Student: How does a nanobody grip a site made mostly of strands, where greasy side chains lie among charged ones that are costly to strip of water? The target is a TSP type-1 domain of mouse thrombospondin type-1 domain-containing protein 7B.

Target sequence: PRYSWRTSEWKECQVSLLLEQHDPLWHETGPICGGGIQTREVYCAQSLPATIASRTKEVSRPVERTLCLGPAPSASQLCNVPCS

Starting nanobody: EVQLVESGGGLVQPGGSLRLSCAASGFTISSAYMSWVRQAPGKGLEWIGRINTGGSTSYNPSLESLVTISRDNSKNTLYLQMNSLRAEDTATYYCARDLRDTDDDDLDFAYWGQGTTVTVSS

This is the structural model for those sequences.
């Protein structure tokens, strides 16, 4: 069986997760720039063959995380939204 | 939490038509590439087709004349219309969300539904 870690693209940097409301560029719903946290999906996937017409292609689907060797890639990281 | 729930499967006679639904929650269905895949009993997976974020569809050439994929963004639901059903169309049908937002042949499905079973029999 072929198991590997897969990741999505990083989601938008979420500035409000790190900052209090008194940033000079703060919007009514929270800060709009500065340091933040961004997340992504991380999952263990099994590669499976699938038929497309007369050809075979691989699809992946999620399986139990314990089936992947090694530590999972990070699902979060620090990020920064430049202040103008 | 992302969830996909298929429905609409059942018993249908040869030559009949059936529309399957896939209700999505936890994300906006129009923001992702969505596919339908099926698996006949004792057989491997067969990709049916997909719909991209702009609403354009592409299909397995073997099935193109028999199926139509659509979605209703107001109901956050994906559909598979199947016509002229045959015994070989008996399978479990799954909807899946593709992590890759491209028109490439890469099929990286992070989220799958539980499947709905279609049986085509006299």
């Amino acid at each position: 069986p072929r198991y590997s870690w897969r990741t999505s693209e990083w989601k938008e940097c979420q500035v409000s997760l790190l900052l209090e409301q008194h940033d000079p560029l703060w919007h009514e719903t929270g800060p709009i720039c500065g340091g933040g946290i961004q997340t992504r999906e991380v999952y263990c996937a099994q590669s499976l063959p699938a038929t497309i017409a007369s050809r075979t292609k691989e699809v992946s689907r999620p399986v139990e995380r314990t089936l992947c060797l090694g530590p999972a890639p990070s699902a979060s990281q620090l990020c920064n939204v430049p202040c103008s | 939490e992302v969830q996909l729930v298929e429905s609409g499967g059942g018993l249908v006679q040869p030559g009949g038509s059936l529309r399957l639904s896939c209700a999505a929650s936890g994300f906006t269905i129009s923001s992702a590439y969505m596919s339908w895949v099926r698996q006949a009993p004792g057989k491997g997976l067969e990709w049916i087709g997909r719909i991209n974020t702009g609403g354009s569809t592409s299909y397995n050439p073997s099935l193109e004349s028999l199926v139509t994929i659509s979605r209703d963004n107001s109901k956050n639901t994906l559909y598979l219309q199947m016509n002229s059903l045959r015994a070989e169309d008996t399978a479990t049908y799954y909807c899946a969300r593709d992590l890759r937002d491209t028109d490439d042949d890469d099929l990286d499905f992070a989220y799958w539904g539980q499947g709905t079973t279609v049986t085509v029999s006299s």

Tutor: It has to cover the greasy surface while giving polar groups new partners. None of these nanobodies has been made or assayed, so every structure and outcome is a prediction. Numbering runs sequentially along each chain, without an antibody scheme.

Student: The first round tries R100N/A110I in the binder's CDR3 loop. What happens?

Tutor: The starting design has no reliable placement on the target, so its contacts are unknown. The pair ranks about the same, still without a settled position, and is dropped.

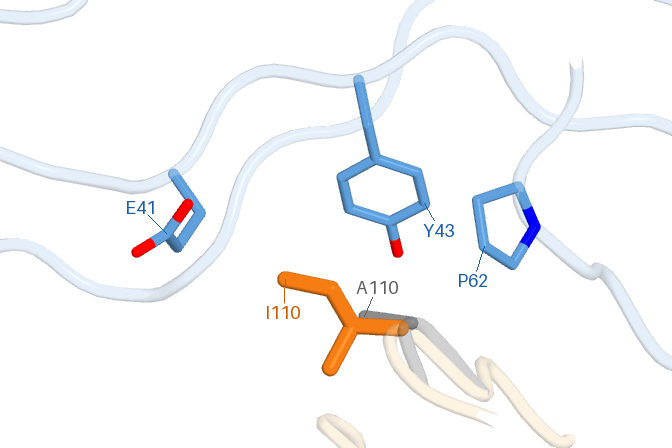
A110I near target E41, Y43 and P62, with the old side chain gray, the new one orange and target residues blue. In every panel, a dashed line is a polar contact in that particular model; only those that persist from model to model count as bonds in the text.

Student: And I29V/L99N, in CDR1 and CDR3?

Tutor: Again there are no old contacts to read. This ranks slightly better and becomes the best design so far. N99 hydrogen-bonds to the target's T7 backbone and Y43, and rests against S8 and Y43. V29 makes no lasting contact, though either substitution could be responsible.

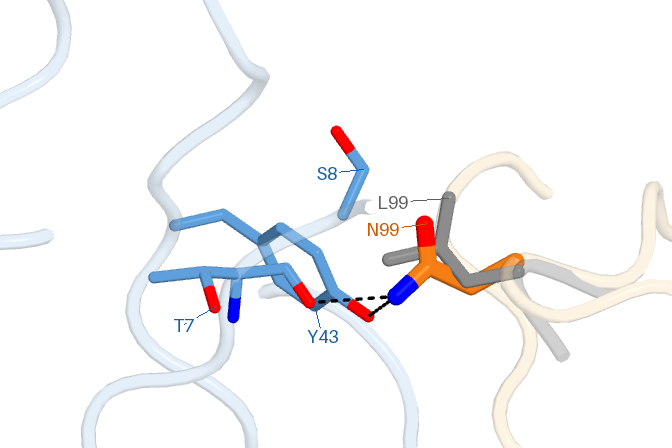
L99N beside target T7, S8 and Y43.

Student: What about N99L alone, removing that hydrogen-bonding amide?

Tutor: Computed binding is essentially unchanged, and N99 stays. Leucine lies against target S8, E41 and Y43. Binder S62 meets target A53, and binder L107 gains a backbone bond to target E58, whose charge now sits near the binder's like-charged D106. Gains and losses may cancel.

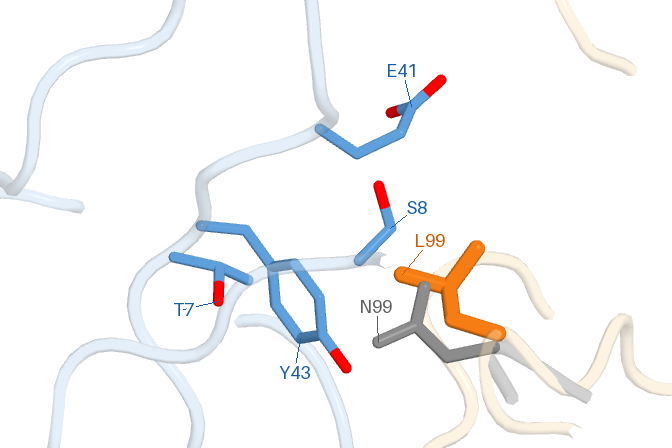
N99L with target T7, S8, E41 and Y43.

Student: What does D108N/A110I do in CDR3?

Tutor: D108 forms a salt bridge with target R6 and a hydrogen bond to target Y43, which A110 also touches. The pair ranks worse and has no dependable placement. Losing the charge facing R6 is a plausible cause, but this round cannot separate the substitutions.

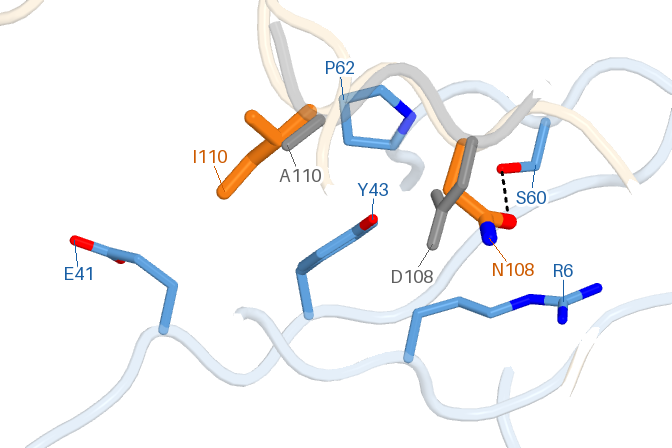
D108N/A110I amid target R6, E41, Y43, S60 and P62.

Student: And L107H, next door?

Tutor: L107 sits against target I52 and V59, and its backbone bonds to that of target S60. The substitution is predicted to weaken binding. No clear arrangement emerges; histidine is probably too polar for those hydrocarbon neighbours.

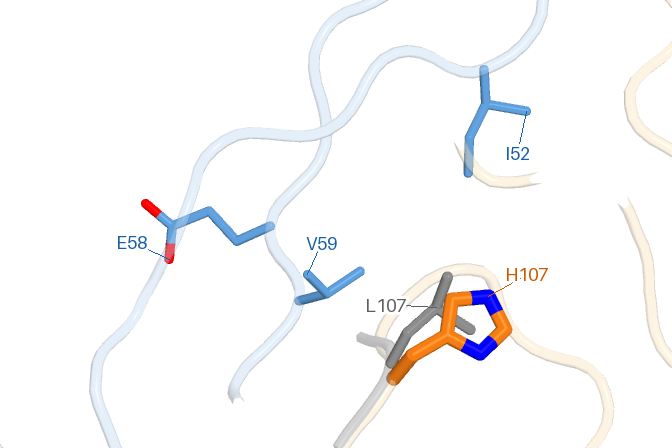
L107H near target I52, E58 and V59.

Student: How does D105E/A110Y fare, in the same loop?

Tutor: D105 makes salt bridges with target R55 and K57, while A110 touches target Y43. Computed binding goes down, and the new contacts are uncertain. Glutamate keeps the charge, so its extra reach or tyrosine's bulk may be at fault.

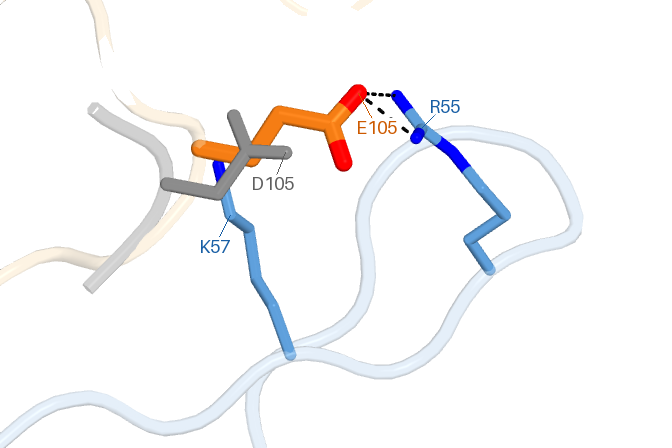
D105E beside target R55 and K57.

Student: Suppose the pair is D105E/Y111N?

Tutor: Y111, also in CDR3, leans on target E41 and hydrogen-bonds to it. This design ranks lower and cannot be placed reliably. Asparagine may fall short of E41, although D105E, shared with the previous round, is also a suspect.

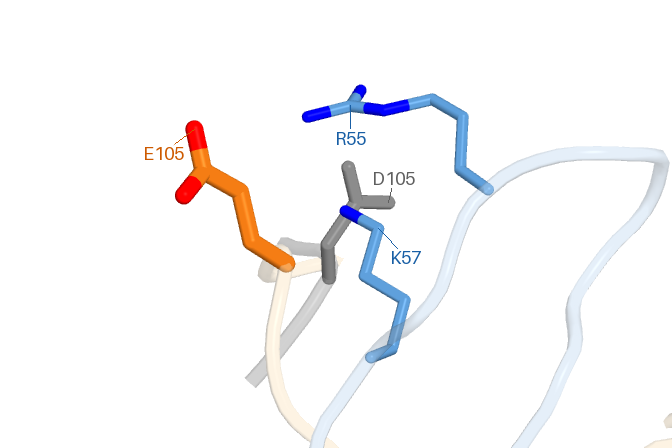
D105E with target R55 and K57.

Student: What comes of V29I/N99F?

Tutor: V29 has no regular partner, while N99 bonds to target T7 and Y43. The variant is expected to be a weaker binder, with no trustworthy geometry. Since leucine is tolerated at 99, the ring's size seems a likelier cause than lost hydrogen bonds, but V29I may contribute.

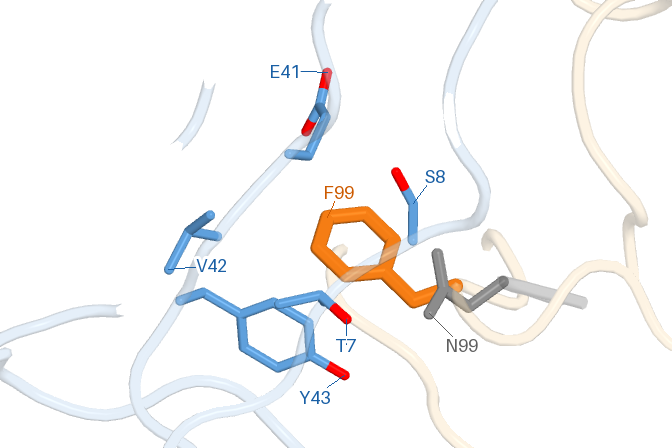
N99F among target T7, S8, E41, V42 and Y43.

Student: And A110W by itself?

Tutor: Alanine offers target Y43 only a methyl group. Tryptophan ranks worse and leaves the binding mode unresolved, perhaps because its double ring is too big for the space.

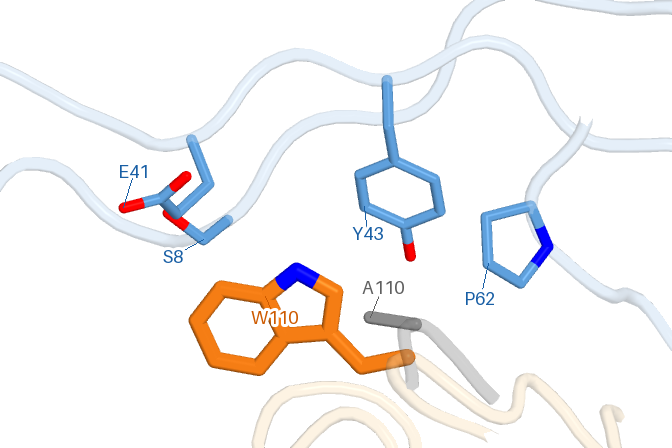
A110W near target S8, E41, Y43 and P62.

Student: What about L107Y/F109E?

Tutor: Both CDR3 residues contact target V59 and pair with the backbone of target S60; L107 also reaches I52. Computed binding falls, and the nanobody's position becomes doubtful. A larger polar ring and a charge presumably suit this greasy patch poorly.

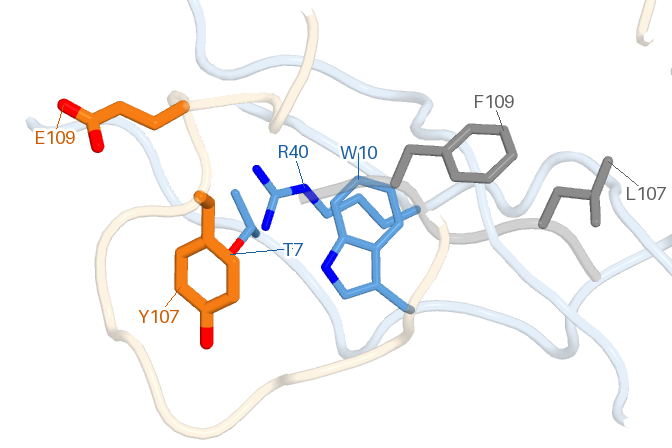
L107Y/F109E, with the old binder overlaid on the new pose, near target T7, W10 and R40.

Student: And F109E with L107 left in place?

Tutor: That removes just the ring lying on target V59. It too ranks lower, without a convincing placement, so F109E is harmful on its own. Holding a carboxylate against valine probably costs hydration with nothing in return.

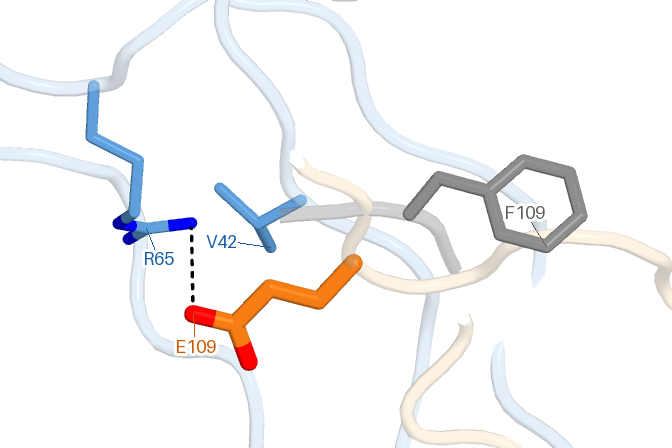
F109E, with the old binder overlaid on the new pose, near target V42 and R65.

Student: What does A110I do alone?

Tutor: Starting from alanine's contact with target Y43, it ranks far better and becomes the best design so far. I110 fits against both E41 and Y43. Binder R100 gains a hydrogen bond to the target's T7 backbone and a salt bridge with E9, while binder N99 and Y111 ease away from target S8 and E41, respectively. Isoleucine may fill space that alanine leaves empty and tryptophan overfills. This also points to D108N as the liability in D108N/A110I.

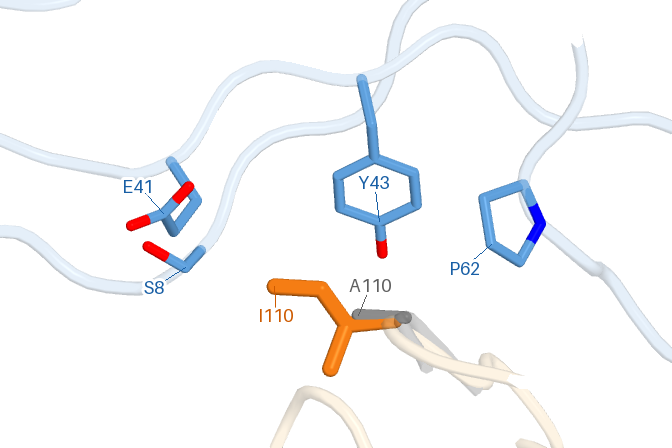
A110I beside target S8, E41, Y43 and P62.

Student: From there, what about R100Y/I110A?

Tutor: R100 holds target T7 and E9, and I110 covers target E41 and Y43. The pair is predicted to weaken binding greatly, with no well-defined complex. Undoing the isoleucine likely explains much of that, so arginine's own worth remains unclear.

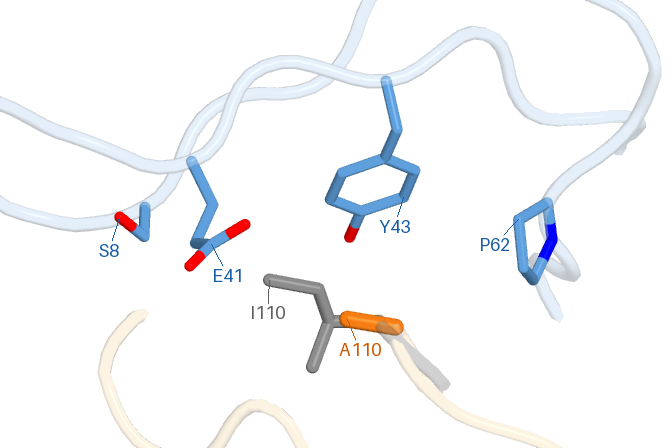
I110A with target S8, E41, Y43 and P62.

Student: And N99L/I110F?

Tutor: Both old residues touch target Y43. The design ranks far worse, and its contacts cannot be read with confidence. N99L was neutral earlier, so I suspect crowding by phenylalanine, though leucine might behave differently here.

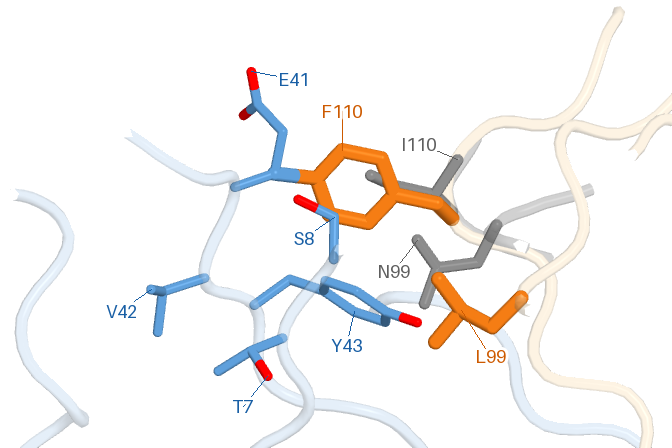
N99L/I110F among target T7, S8, E41, V42 and Y43.

Student: How about Y111I?

Tutor: Y111 now only grazes target E41 and P62. Even so, computed binding goes down. Isoleucine just brushes P62. Binder N99 and D108 gain contacts with target S8 and S60, but binder N60 loses its packing on target I52, R100 its bond to T7, and D105 its packing on K57. Tyrosine may help position the loop.

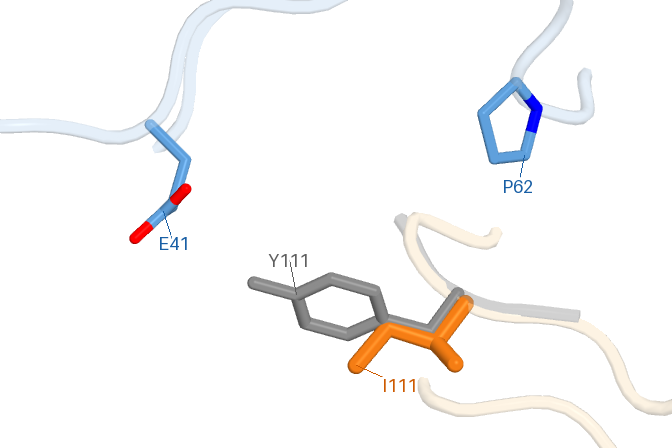
Y111I near target E41 and P62.

Student: What happens with L107T/I110V?

Tutor: L107 covers target I52 and V59, and I110 target E41 and Y43. This is expected to be a much weaker binder, and it finds no secure placement. Both side chains shrink, so lost packing at either could be responsible.

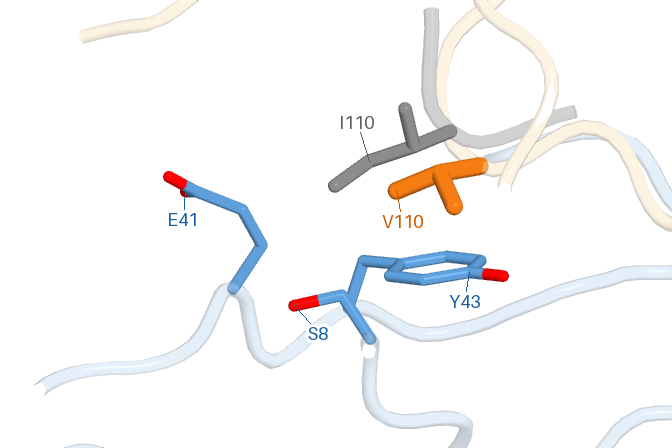
I110V beside target S8, E41 and Y43.

Student: And D98S, at the start of CDR3?

Tutor: D98 has no persistent contact with the target. Serine ranks higher and is kept. It has no steady partner there either, but binder D108 gains a hydrogen bond to target S60. Removing a charge from this acidic loop may help it settle, though direct contacts don't explain the gain.

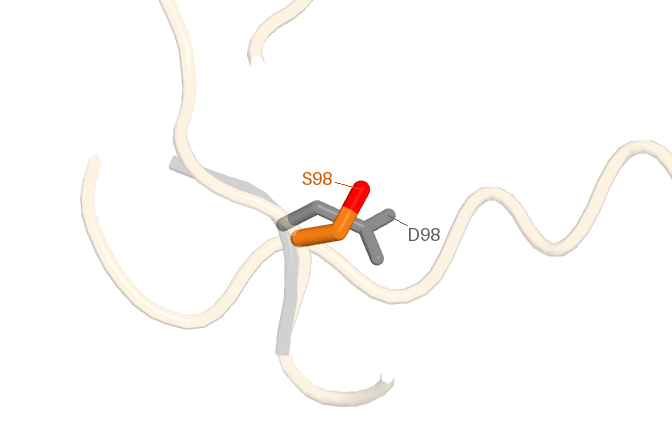
D98S, with no target residue near enough to draw.

Student: Which design is best overall?

Tutor: The one carrying I29V/D98S/L99N/A110I. It ranks far better than the start, and its interface is predicted with moderate confidence.

Final sequence: EVQLVESGGGLVQPGGSLRLSCAASGFTVSSAYMSWVRQAPGKGLEWIGRINTGGSTSYNPSLESLVTISRDNSKNTLYLQMNSLRAEDTATYYCARSNRDTDDDDLDFIYWGQGTTVTVSS

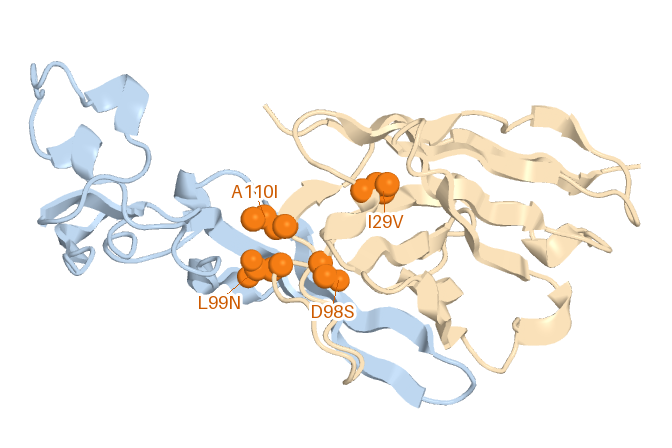
The final complex, with the target pale blue, the binder pale orange and side chains that differ from the start as orange spheres.

Student: So what does this target want from a binder?

Tutor: The predictions favor backbone pairing with its strands, flanked by hydrophobic side chains. Binder L107 and F109 pair with target S60 and cover V59. In the framework, unaltered throughout, L45 and W47 pair with target T51 and cover the greasy residues nearby, while W112 lies on target V59 and R61. The clearest preference is for isoleucine at binder position 110, against target E41 and Y43.

Around that core, they favor polar complements, above all binder D108 facing target R6. Binder R100 facing target E9 and D105 beside target K57 fit the pattern, though neither is varied alone. Away from close contact, serine is preferred to aspartate at binder 98, and tyrosine to isoleucine at 111. Position 99 accepts asparagine or leucine, at least alongside A110. The predictions argue against histidine at 107, a neutral amide at 108, an acid at 109, and either a tiny side chain or a bulky ring at 110.